Scientist: The target is a flavoprotein from Bacillaceae. Where does our 92-residue minibinder sit on it?

Target: MSGFQEFLDEFLSSWRRSSIDELKSYISESYQAREVTSQSEVYDFHYEESIQGWEQAFHAFEKDGTVWVLEQVAVTPLRRNEMLAIIHASIKVDGEQSETGNVFFDTFRKGVQGNWKLVRSYIEAGVPIRNMSLLHNKAGND

Starting binder: MNLDEYVEEFLDYVEEVIKSVGDDYYMGRFEGLRERVEELRAEGDSVLLVVAELIELFDLVSEVEIPEDVVREAYRLLKNVIIQFLKEYLNS

A model of the two together, with the target as the first chain:
């Protein structure tokens, strides 16, 4: 748990910094993401599409004064060598918190060299921030 | 509606979908996953794992050839579960 938590902290840190090169290093080339929109539409993305999407978002955020708000909701062992992390990802634009965010159900797998990599995401898009009382409780305006 | 009711609604819908396929292989896999979900629910401290198993059950729905609107309804029901789970988990 603590070793994975240190990794997850760094994974989230690279995301907060919008550092595509660092974040990419934590993502498996076999990565697959499934996103479900607020209209219950399903989109499947493989590694290359996902990296391009992250890169485009990061580039856009640098230009628009947008800041990531990333909150760790839960972490649990899923299987041997696999950890599930639930991440709530939203943004602030010019200091204003967005009304919705995405909830990532991220599966990380430990490689034979002991390194963790993101191998799968299931993403619920457009989740209202008001339904995330953890943000209200933990934020404490901090 | 509480989390248990949303979970049952999702499971019941997926059962009807898998049953309509008429393939014992997929029905057997669904029954195995449903039983695992029920075992986790009985343990009380496994709400997070219940949601993880429901997401895997949703993958089963994607394996069968069914109309897109049926798959989309399963996604909508799973989203209801996930939103309710987040509300209850964060407040517990």
């Amino acid at each position: 748990m603590s070793g994975f938590q240190e990794f997850l902290d760094e994974f989230l840190s690279s995301w907060r910094r919008s550092s595509i090169d660092e974040l990419k290093s934590y993502i498996s080339e076999s990565y697959q993401a499934r996103e479900v929109t607020s209209q219950s539409e399903v989109y499947d993305f493989h590694y290359e599409e996902s990296i391009q999407g992250w890169e485009q978002a990061f580039h856009a955020f640098e230009k628009d004064g947008t800041v990531w708000v990333l909150e760790q909701v839960a972490v649990t062992p899923l299987r041997r060598n696999e950890m599930l992390a639930i991440i709530h990802a939203s943004i602030k634009v010019d200091g204003e918190q967005s009304e919705t965010g995405n909830v990532f159900f991220d599966t990380f797998r430990k490689g034979v060299q002991g390194n963790w990599k993101l191998v799968r995401s299931y993403i619920e898009a457009g989740v209202p921030i008001r339904n995330m009382s953890l943000l209200h409780n933990k934020a404490g305006n901090d | 509606m509480n989390l248990d009711e949303y979970v049952e609604e999702f499971l019941d819908y997926v059962e009807e979908v898998i049953k309509s396929v008429g393939d014992d292989y997929y029905m057997g896999r669904f029954e195995g996953l449903r039983e695992r979900v029920e075992e986790l629910r009985a343990e009380g401290d496994s709400v997070l794992l219940v949601v993880a198993e429901l997401i895997e059950l949703f993958d089963l729905v994607s394996e069968v050839e069914i109309p897109e609107d049926v798959v989309r309804e399963a996604y909508r029901l799973l989203k209801n579960v996930i939103i309710q789970f987040l509300k209850e988990y964060l407040n517990s």

Colleague: Its third and fourth helices lie across a site made mostly of strands. Target Ile86, Phe105 and Tyr122 offer a hydrophobic surface, alongside charged Arg34, Arg79, Arg120 and Glu124. Every structure and outcome here is computed, not measured.

Scientist: Does V47I+K79R leave binding better or worse than at the start?

Colleague: Better, as predicted, so this becomes the baseline. Binder Lys79 already forms a salt bridge with target Glu124. Arginine retains it, touches target Ser38 and hydrogen-bonds to the backbone of Ala125 and Gly126. Binder position 47 has no steady contact either way, so arginine's extra hydrogen-bond donors are the likelier cause, though this trial doesn't separate the edits.

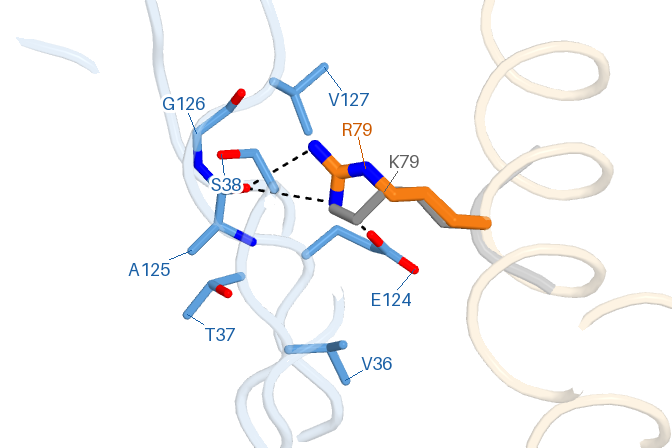
K79R near target Ser38, Glu124, Ala125 and Gly126, with the old side chain gray, the new orange and the target blue. Here and below, any dashes link polar atoms that lie close in one sampled model; the text goes by what most predictions agree on, which may be fewer bonds.

Scientist: Would I55D disrupt binding?

Colleague: Yes, predicted binding is far worse. Binder Ile55 rests against target Phe105 and Tyr122, and with aspartate the binder can't be placed reliably. Burying a charge against those rings is probably costly.

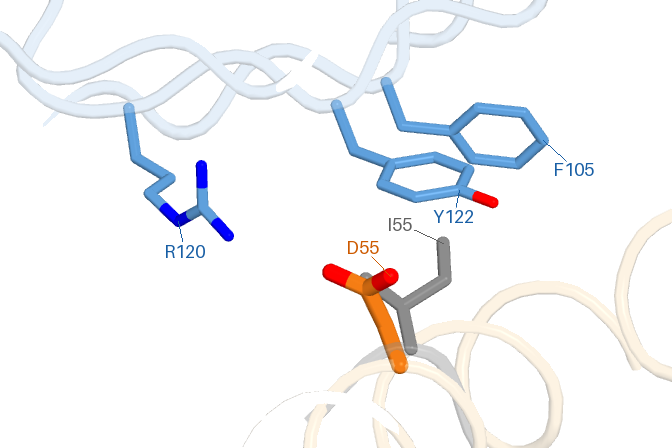
I55D laid onto the earlier pose, near target Phe105, Arg120 and Tyr122.

Scientist: Is the binder improved by R76S?

Colleague: It appears not; the prediction hardly changes, and the baseline stays. Binder Arg76 only grazes target Ser40. Serine gives a backbone hydrogen bond to that residue, and the long side chain seems dispensable.

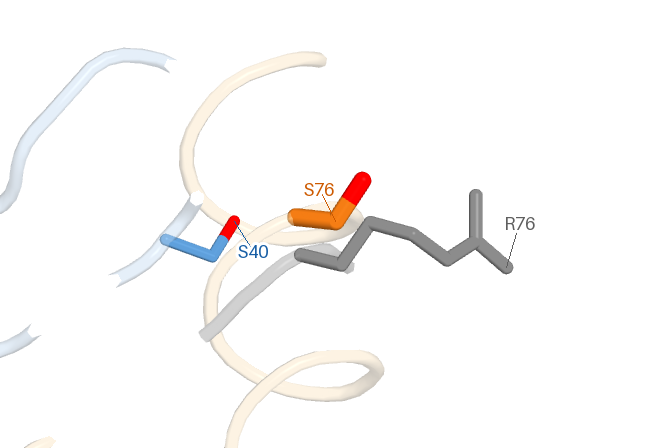
R76S beside target Ser40.

Scientist: Tell me whether L86F makes binding better or worse.

Colleague: Far worse, in the prediction. Binder Leu86 nestles against target Val103 and Met132, while the variant has no dependable placement. Phenylalanine is also hydrophobic, but its rigid ring may not fit.

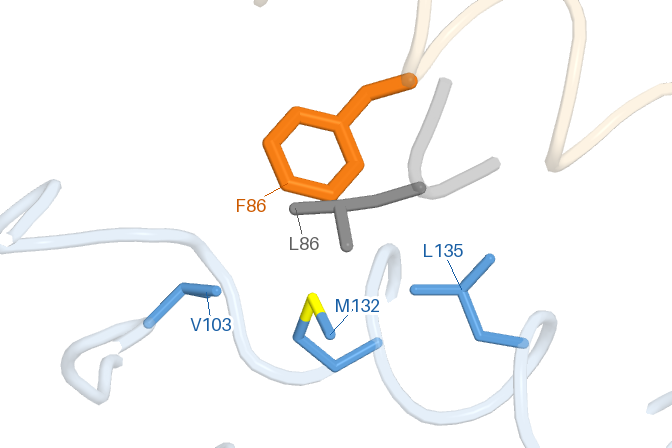
L86F near target Val103, Met132 and Leu135.

Scientist: Would R79P disrupt binding?

Colleague: Yes, severely in the model, leaving no trustworthy arrangement. Proline can't supply binder Arg79's salt bridge to target Glu124 or its hydrogen bonds, and it may distort helix 4 here.

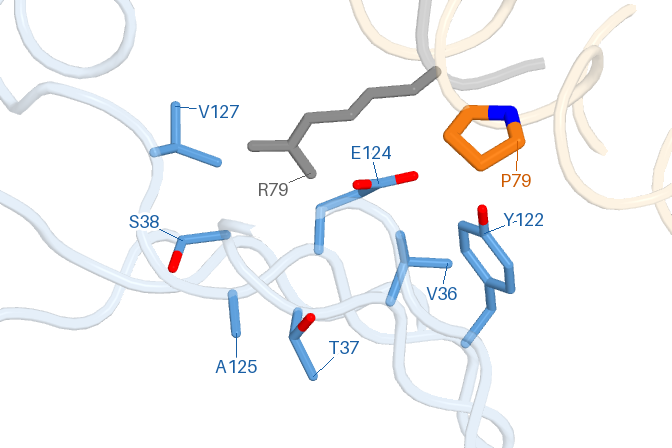
R79P near target Ser38, Glu124 and Ala125.

Scientist: Does S62Y+L78M improve the binder?

Colleague: Apparently not; predicted binding is about equal, so neither edit is kept. Binder position 62 trades a hydrogen bond to target Arg34 for packing against Arg34 and Val42, perhaps an even exchange. Binder residue 78 just brushes target Tyr122 either way.

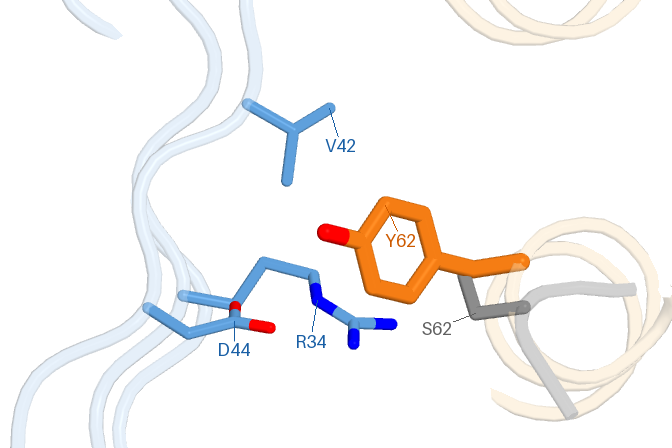
S62Y near target Arg34, Val42 and Asp44.

Scientist: Is binding better or worse with I55D+R79K?

Colleague: Far worse as modelled, with the binder's position uncertain. Lysine gives up the arginine that reaches the target backbone, but aspartate in place of the isoleucine facing target Phe105 and Tyr122 already causes a large loss alone.

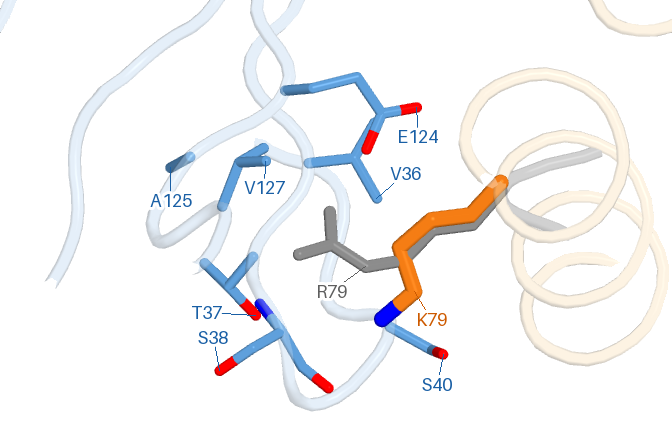
R79K laid onto the earlier pose, near target Ser38, Glu124 and Ala125.

Scientist: Would I82Y disrupt binding?

Colleague: Yes, a large loss is predicted, with no convincing complex. Binder Ile82 sits against target Phe105, Tyr122 and Glu124. Tyrosine's ring and hydroxyl probably crowd that space.

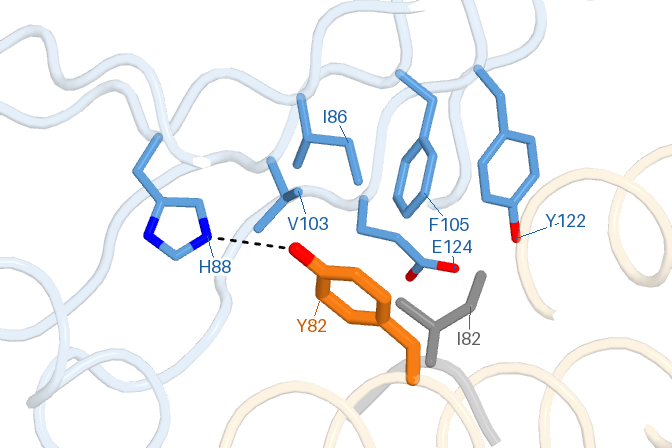
I82Y near target Phe105, Tyr122 and Glu124.

Scientist: Is Y89V an improvement?

Colleague: It appears not; predicted binding worsens. Binder Tyr89 covers target Val73 and Ala74, whereas valine scarcely reaches Val73. The shorter side chain likely gives up useful hydrophobic contact.

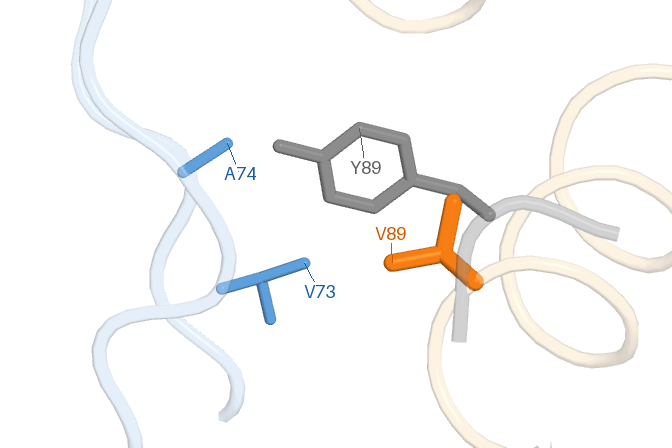
Y89V beside target Val73 and Ala74.

Scientist: How does I55A+E56D compare with the baseline?

Colleague: It is predicted to bind far worse, with no reliable placement. Alanine would cover less of target Phe105 and Tyr122, and aspartate may be too short to keep binder Glu56's salt bridge with target Arg79. Either or both could be responsible.

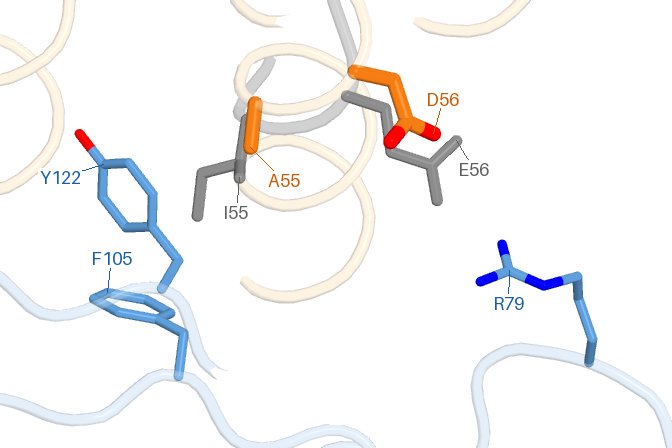
I55A+E56D laid onto the earlier pose, near target Arg79, Phe105 and Tyr122.

Scientist: Would I55W+F58Q+R79K disrupt binding?

Colleague: Yes, modelled binding falls sharply, and the new contacts can't be trusted. Tryptophan may overfill binder Ile55's place, glutamine removes a ring lightly touching target Arg34 and Tyr122, and lysine may forfeit arginine's hydrogen bonds. The trial can't apportion blame.

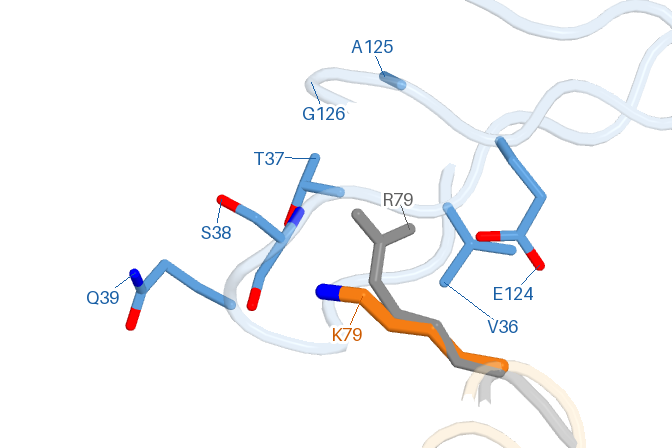
R79K laid onto the earlier pose, near target Ser38, Glu124 and Gly126.

Scientist: Is the binder improved by L48I?

Colleague: It appears so in the prediction, and this becomes the baseline. Both isomers contact target Ala74 and Thr76. Elsewhere, target Tyr122 gains contact with binder Tyr75 and loses it with binder Ile82. The fit may shift subtly, but the contacts don't clearly explain the gain.

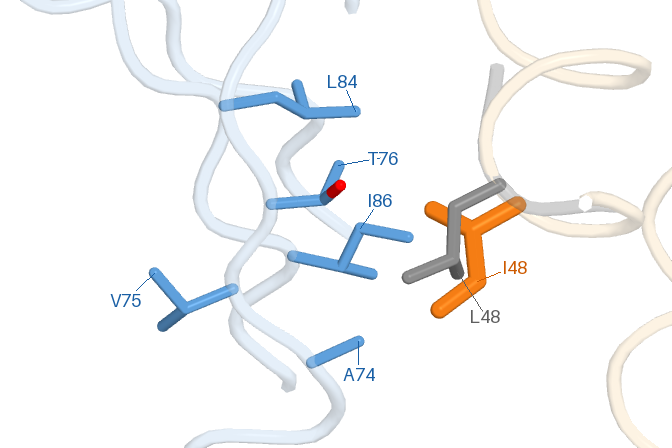
L48I near target Ala74, Thr76 and Ile86.

Scientist: Does Y75M+R79F+F85L leave binding better or worse?

Colleague: Far worse by prediction, with no dependable arrangement. The edits remove binder Tyr75's hydrogen bond to target Arg34, binder Arg79's salt bridge to target Glu124, and binder Phe85's ring against target Ile86. Their separate costs are unknown.

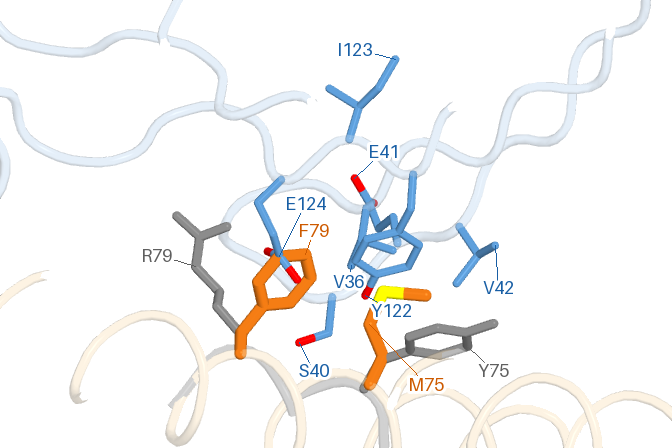
Y75M+R79F laid onto the earlier pose, near target Val36, Val42, Tyr122 and Glu124.

Scientist: Would L54I disrupt binding?

Colleague: Yes, binding is expected to weaken. Neither side chain steadily touches the target, so contacts don't explain it. Isoleucine's branching near the backbone might disturb helix 3.

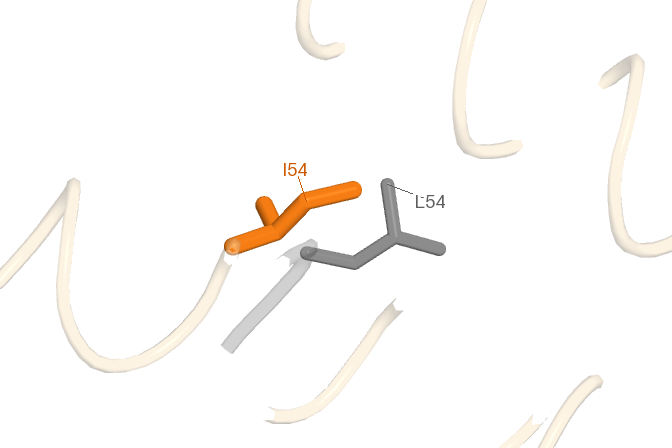
L54I, with no target residue close enough to draw.

Scientist: Does Y75P+R79E+L90A improve the binder?

Colleague: It appears so; predicted binding improves, and all three enter the baseline. Binder Pro75 loses tyrosine's hydrogen bond but meets target Val36, Ser40 and Val42, while binder Phe58 gains packing against target Arg34, Val42 and Tyr122, perhaps using vacated room. Binder Ala90 keeps target Leu134 and Leu135 but loses Met132. Binder Glu79 loses the salt bridge and hydrogen bonds and puts a like charge beside target Glu124, so its companions may be masking a cost.

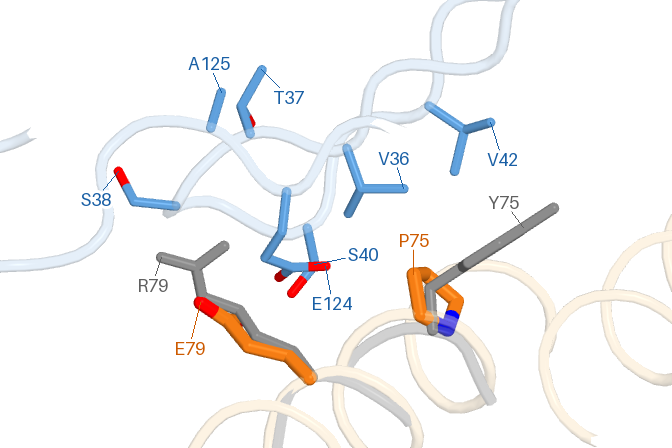
Y75P+R79E near target Val36, Ser40, Val42 and Glu124.

Scientist: Is binding better or worse with E79R?

Colleague: Better in the model, and the edit is kept. Arginine replaces the likely repulsion with a salt bridge to target Glu124 and regains the hydrogen bonds to the backbone of Ala125 and Gly126. This suggests the preceding gain comes from Y75P, L90A or both.

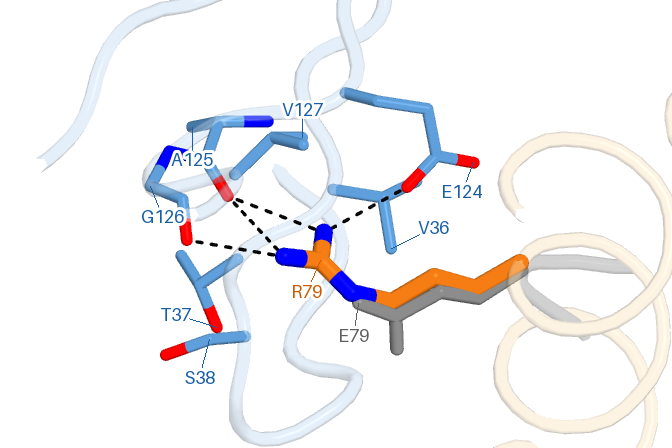
E79R near target Ser38, Glu124, Ala125 and Gly126.

Scientist: Which design is best overall?

Colleague: That one, carrying V47I+L48I+Y75P+K79R+L90A. Its predicted binding is far better than at the start, and its interface is modelled with confidence.

Final binder: MNLDEYVEEFLDYVEEVIKSVGDDYYMGRFEGLRERVEELRAEGDSIILVVAELIELFDLVSEVEIPEDVVREAPRLLRNVIIQFLKEYANS

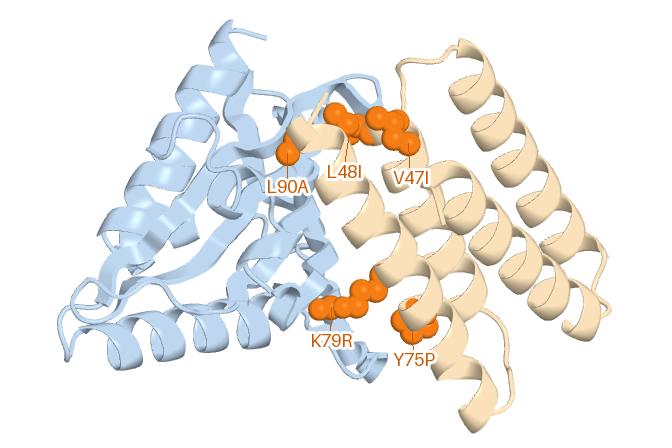
The final complex, with the target pale blue, the binder pale orange and side chains that differ from the start as orange spheres.

Scientist: What does this target want from a binder?

Colleague: The predictions favor medium-sized aliphatic side chains at the center: binder Ile55 and Ile82 against target Phe105 and Tyr122, and binder Leu86 against target Val103. Around target Ala74, they prefer isoleucine at binder position 48 and tyrosine's reach at 89.

They also favor complementary charges, most clearly binder Arg79, which engages both target Glu124 and the neighboring backbone. Binder Glu56 pairs with target Arg79, and binder Asp59 with target Arg34 and Arg120, though neither is tested alone. The smaller binder residues Pro75 and Ala90 are supported only as a pair.

In the binder, the predictions argue against aspartate at 55, aromatic bulk at 82 or 86, and proline or negative charge at 79. Even a conservative edit without steady target contact, such as L54I, can cost predicted binding.